Design notes on a minibinder for an IPExxxVDY family protein

The surface the binder covers, on an IPExxxVDY family protein from Flavobacteriales, consists of one face of a helix, the loop that follows it and a little of a nearby strand. The binder is a 66-residue miniprotein. Every structure and every effect on binding described here is computed, not measured.

Target sequence: MPKHVLLSNELEDKGKIIAIHCALELFDLAYKINSSLNLRLYRCDLDISFKKNKEKYMVYKNSESEKGLSVWLYSNSFIDSNLNKTSQLLFSEEAVERSLMPEFPKVDYLLKLIGEEKFLKPFLKSISLINEVSSCYLVQENKIKSKNNLIFD

Starting binder sequence: MSKNLKLLKAKKVGDRIYFFYYDKKLKLIVVFERDKNGNMEYLHSRTIEETEKLMKKQGIDVKLEI

Backbone model:
């Protein structure tokens, strides 16, 4: 068998991306995922930062590769509340909404799963059984354009 | 709120409050944090020993009993 090769200059990510539509706050969803799937996700000390830390997206990840699974759970939405630089537009306090994966702006949360293929279907089913999750699905690889945004140490 | 959670301790550290629950189903300590604005954060679910060790690294000395 050929040896597997790490591409040091490409942060290539082999994970599957699951989109989650859920009205819960991320903290509540993360707890329910742990409870329902018997995982040990924890809140990462650092957020994913973008454009000099103006955008921040919360991250949960498992503390270890439990049963060969690596899991990351991300907020996809960031609300950039009003800025001083254009304070002349006070009533246009449009919260500028930004997304971690801009090609999926309506998705509430993203989950990256790395592991054996046999775990994917049971994983999706378990998440979908959480009452507060309105839908979850595997994102098609050919529609992903911002996967590098999900790279988290 | 989950029926499996038993509050063991709430500890104020500066302007944040840490809540330590025991989850009877998972048999783990569930830690939430409330910030100064009342926003809640779920931190992690770990064993007692792991929880005490992690909080100590953050300068928070806590002893938990189920």
């Amino acid at each position: 068998m050929p040896k597997h090769v790490l591409l040091s200059n490409e942060l290539e990510d082999k994970g599957k991306i699951i989109a989650i539509h859920c009205a819960l706050e991320l903290f509540d969803l993360a707890y329910k995922i742990n409870s329902s799937l018997n995982l040990r996700l924890y809140r990462c000390d650092l957020d994913i930062s973008f454009k000099k830390n103006k955008e921040k997206y919360m991250v949960y990840k498992n503390s270890e590769s439990e049963k060969g699974l690596s899991v990351w759970l991300y907020s996809n939405s960031f609300i950039d509340s009003n800025l001083n630089k254009t304070s002349q537009l006070l009533f246009s306090e449009e919260a500028v909404e930004r997304s971690l994966m801009p090609e999926f702006p309506k998705v509430d949360y993203l989950l990256k799963l790395i592991g054996e293929e046999k775990f994917l279907k049971p994983f999706l089913k378990s998440i979908s059984l959480i009452n507060e999750v309105s839908s979850c699905y595997l994102v098609q690889e050919n529609k992903i354009k911002s996967k590098n945004n999900l790279i988290f140490d | 709120m989950s029926k499996n959670l038993k509050l063991l301790k709430a500890k104020k550290v500066g302007d944040r409050i840490y809540f330590f629950y025991y989850d009877k189903k998972l048999k783990l300590i569930v830690v939430f944090e409330r910030d100064k604005n009342g926003n809640m954060e779920y931190l992690h679910s770990r064993t007692i020993e792991e929880t005490e060790k992690l909080m100590k690294k953050q300068g928070i000395d806590v002893k938990l009993e189920i």

On the target, the helix presents Phe27, Ala30, Tyr31, Asn34, Ser35 and Ser36, the loop runs from Asn38 to Arg43, and the strand supplies Tyr60. Each variant makes one change to the working design, meaning the best binder so far. The starting binder has no reliable predicted placement on the target, so its residues have no contacts that can be assigned.

Arg46Ala removes a long, positively charged side chain from the binder's fourth strand. With this change, predicted binding should persist about unchanged. The placement stays uncertain, giving no sign that the arginine matters, and the starting binder remains the working design.

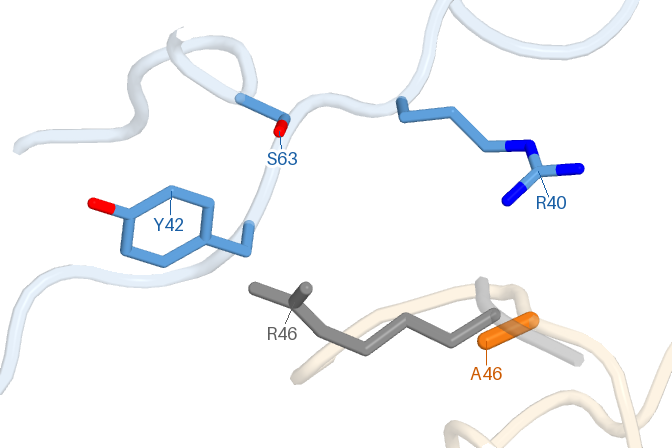
Arg46Ala near target Arg40, Tyr42 and Ser63, with the old side chain gray, the new one orange and target residues blue. These views use one predicted model apiece and draw its polar contacts as dashes; a bond that most other predictions lack is treated as absent in the text.

Ser45Ala takes the hydroxyl off the neighboring position in that strand. Introducing it lowers the predicted affinity, and it is dropped. The serine may do something a methyl group cannot, but no dependable contacts are available to show what.

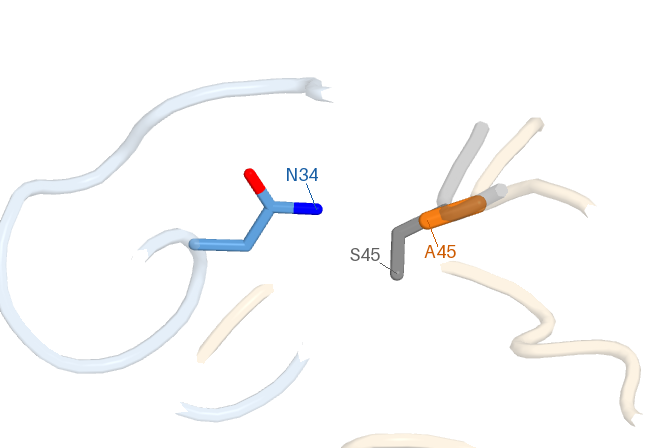
Ser45Ala with target Asn34.

Ser45Gln puts a longer polar side chain at the same site. This variant is expected to bind more weakly than the working design. Its position on the target is unresolved, though the result suggests that hydrogen-bonding ability alone is not enough to replace serine.

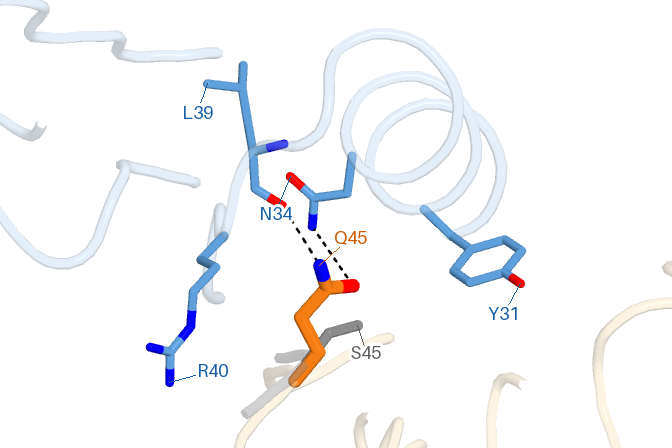
Ser45Gln with target Tyr31, Asn34, Leu39 and Arg40.

Phe32Tyr adds a hydroxyl to an aromatic ring on the binder's third strand. In the model, it associates with the target about as readily as the working design. Tyr32 does rest against target Phe27, a reasonable pairing of rings, but the contact brings no clear advantage and Phe32 stays.

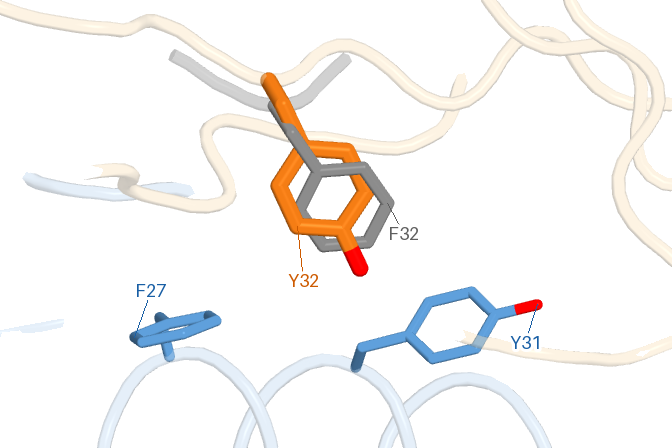
Phe32Tyr with target Phe27 and Tyr31.

Glu50Tyr trades an acid in the binder's first helix for a neutral aromatic residue. The bottom line is poorer predicted binding. Losing the negative charge could be responsible, although the variant docks too uncertainly to tell.

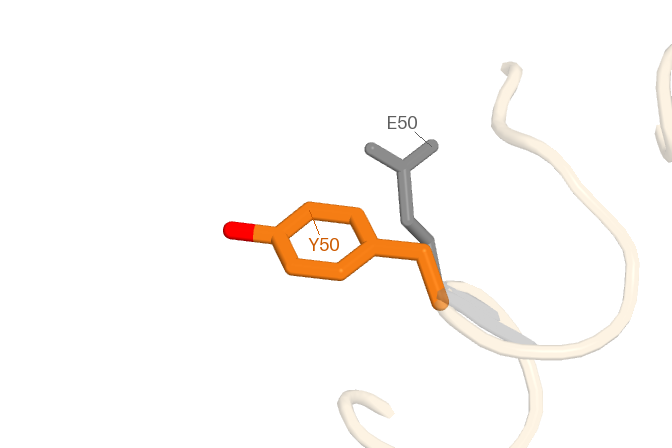
Glu50Tyr, with the old binder laid onto the new pose and no target residue near enough to draw.

Asp23Ala removes a carboxylate from the binder's second strand. When it is applied, the computed interaction weakens. Aspartate can accept hydrogen bonds that alanine cannot, but there is no trustworthy complex here in which to identify a partner.

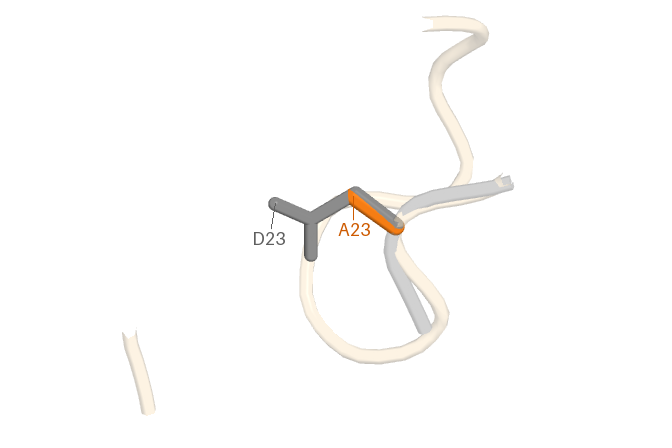
Asp23Ala, with the old binder overlaid on the new pose and no target residue within drawing range.

Glu41Trp replaces an acid on the fourth strand with the largest aromatic side chain. The change decreases predicted affinity. The binder still finds no settled position, so lost charge and added bulk are both possible causes.

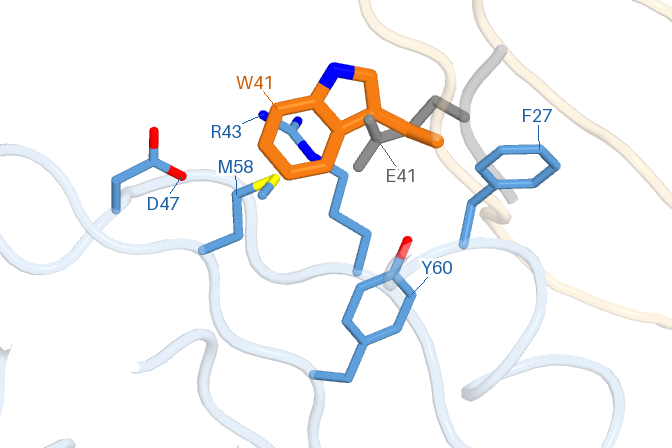
Glu41Trp with target Phe27, Arg43, Asp47, Met58 and Tyr60.

Leu5Asp puts a charge in place of a hydrophobic residue on the first strand. This variant is predicted to bind less well than the working design. Contacts offer no explanation, but aspartate is generally a poor strand former and is costly to bury.

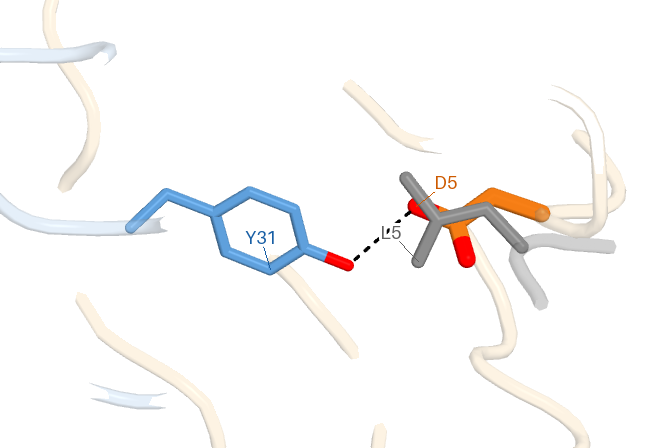
Leu5Asp with target Tyr31.

His44Asp exchanges an imidazole ring on the fourth strand for a short acid. The modelled variant associates less readily than the working design. With the placement in doubt, the cause might lie either at the interface or in the strand itself.

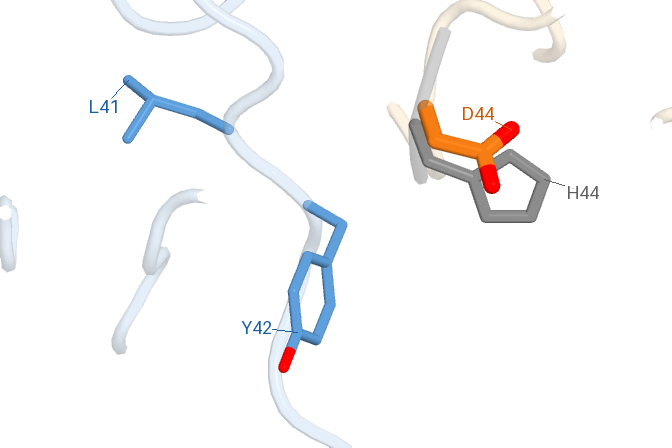
His44Asp with target Leu41 and Tyr42.

Phe32Pro brings proline into the third strand. The computed result is poorer binding, again without a defined docking position. Proline removes both the aromatic ring, which tyrosine preserved, and a backbone hydrogen-bond donor, so it probably disturbs the sheet as well as its surface.

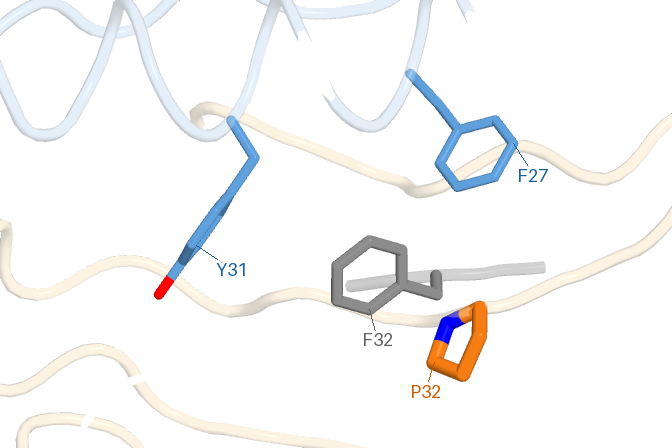
Phe32Pro with target Phe27 and Tyr31.

Tyr42Arg swaps an aromatic residue on the binder's fourth strand for a flexible, positive one. Predicted binding weakens. No contacts can be relied on, but an extra positive charge may be unwelcome near a target loop that carries arginines of its own. The working design is still the starting sequence.

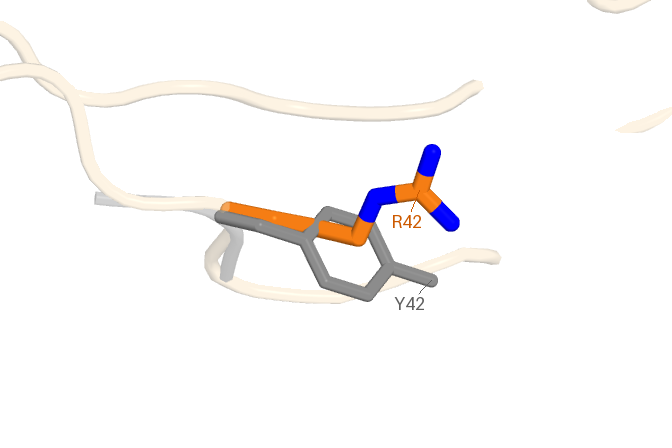
Binder Tyr42Arg, with the old binder superposed on the new pose and no target residue close enough to show.

Val30Ala trims a branched side chain on the third strand to a methyl group. Introducing it greatly increases predicted affinity, and this variant becomes the working design. Ala30 itself only grazes target Tyr31, which is too little contact to explain so large a gain. A likelier reading is that valine was in the way, and that the smaller residue lets the binder's sheet settle against the target helix.

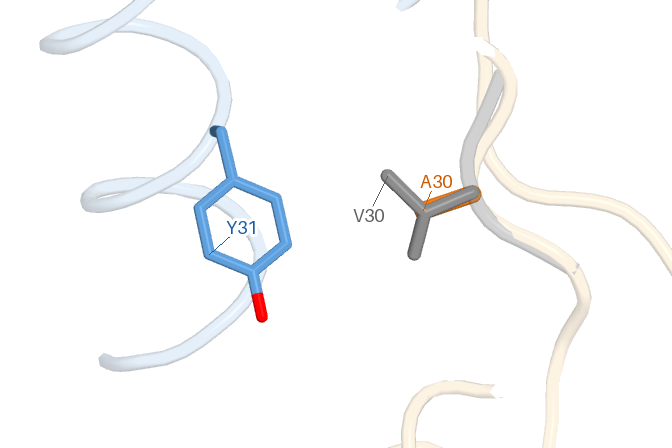
Val30Ala with target Tyr31.

Glu50Asn, made on the Val30Ala design, alters a helix residue that now forms a salt bridge with target Arg40. The variant is expected to bind more weakly than the working design. Asn50 keeps no consistent contact with the target, probably because it is both shorter and uncharged. Tyrosine also lacked the charge and also fared worse, and Glu50 is retained.

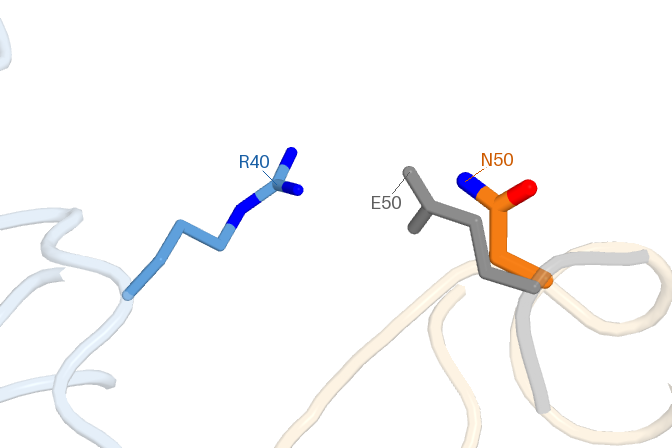
Glu50Asn with target Arg40.

Glu41Asp shortens by one carbon the fourth-strand acid that forms a salt bridge with target Arg43. In the model, this variant associates more readily than the working design, and it is carried forward. Asp41 keeps the salt bridge, lies against the Arg43 side chain and adds a hydrogen bond to target Tyr60. The shorter arm seems to hold the carboxylate where it can serve both partners, something the tryptophan tried earlier could not offer.

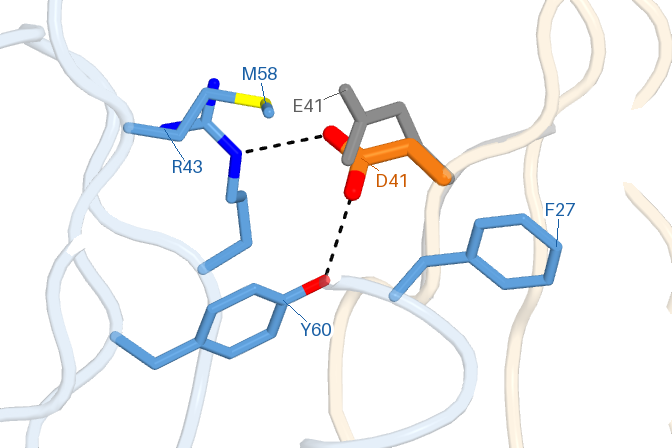
Glu41Asp with target Phe27, Arg43, Met58 and Tyr60.

Ser45Ile, on the design carrying Val30Ala+Glu41Asp, puts a branched hydrophobic group where serine only brushes target Arg40. The outcome is far poorer predicted binding, and the change is discarded. Ile45 presses against Arg40, and elsewhere binder Ser2 gains contact with target Tyr31 while binder Leu26 loses contact with target Ser35. Those distant shifts suggest that the added bulk tilts the binder. Size cannot be the whole story, since alanine fared worse as well as glutamine; the site appears to suit a residue that is both small and polar.

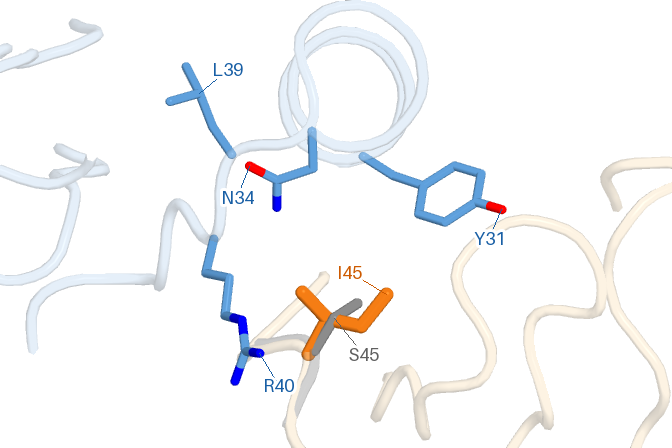
Ser45Ile with target Tyr31, Asn34, Leu39 and Arg40.

Leu26Met changes a binder loop residue that lies against target Ser35 and Asn38. When it is applied, predicted binding strengthens, and Met26 joins the working design. The methionine contacts target Asn34 instead of leucine's partners. Its unbranched, flexible chain may fit the polar end of the target helix more easily, though the exchange of contacts does not by itself explain the gain.

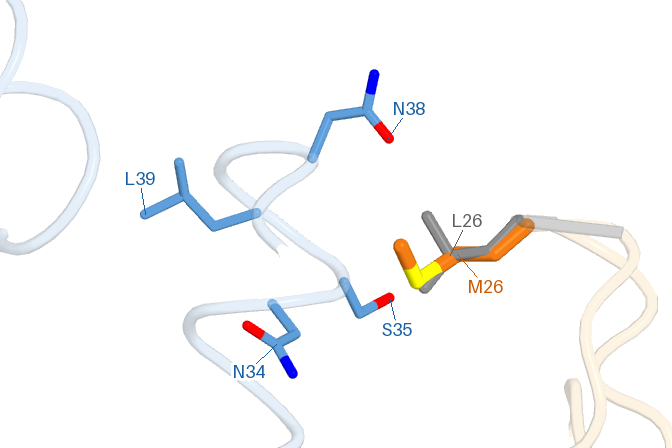
Leu26Met with target Asn34, Ser35, Asn38 and Leu39.

Phe32Trp enlarges the third-strand ring that sits against target Phe27 and Tyr31. The change decreases predicted affinity, and Phe32 is kept. Trp32 touches the same residues, so the contacts do not account for the loss. Given that tyrosine was tolerated in the starting binder and proline was not, a single six-membered aromatic ring probably fits this space best.

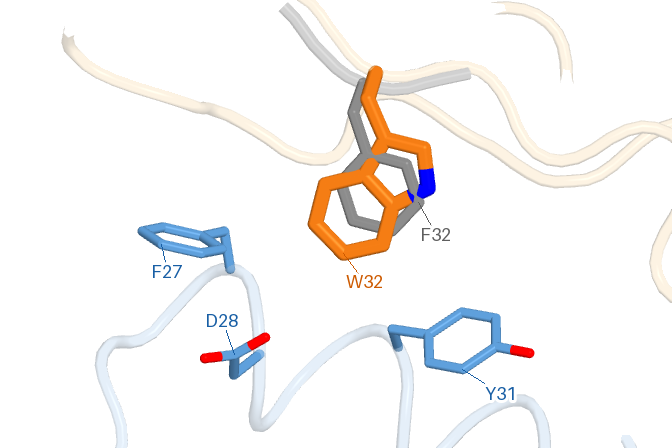
Phe32Trp with target Phe27, Asp28 and Tyr31.

The best design overall is Leu26Met+Val30Ala+Glu41Asp. It is predicted to bind far better than the starting binder, and its interface is modelled with confidence.

Final binder sequence: MSKNLKLLKAKKVGDRIYFFYYDKKMKLIAVFERDKNGNMDYLHSRTIEETEKLMKKQGIDVKLEI

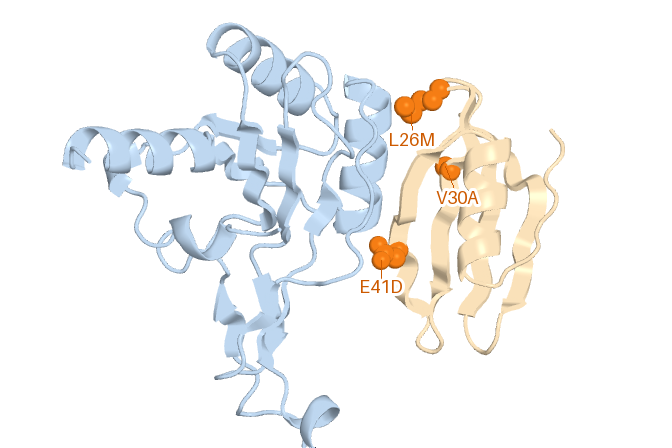
The whole final complex, with the target pale blue, the binder pale orange and the side chains that differ from the start as orange spheres.

The predictions favor a binder that covers the aromatic face of the target helix with hydrophobic side chains. Target Phe27 is met by binder Met1, Phe32 and Met40, and target Tyr31 by binder Leu5 and Phe32, with a hydrogen bond from Asp23. Binder Tyr42 is central: it lies against target Phe27, Ala30, Tyr31 and Tyr60, hydrogen bonds to Asn34 and makes a backbone hydrogen bond with Tyr60. These roles may explain the early losses at binder positions 5, 23 and 42. Within this patch, the models prefer a small residue, alanine, at binder position 30 and a phenylalanine-sized ring at 32.

Around the patch, the predictions favor acids facing the target's arginines: a short aspartate at binder position 41 for Arg43 and Tyr60, and a glutamate at 50 for Arg40. Binder Leu43 pairs backbone to backbone with target Arg43, binder His44 rests on target Tyr42, and binder Leu28 lies along target Arg40. At the end of the target helix, binder Met26 covers Asn34 and binder Lys25 hydrogen bonds to the backbone of Ser35.

The predictions argue against removing the binder's acids at 23, 41 or 50, putting the charges tried here in place of Leu5, Tyr42 or His44, and placing proline or tryptophan at 32. They also favor leaving binder Ser45 alone, since added bulk there can create contacts while worsening the modelled fit.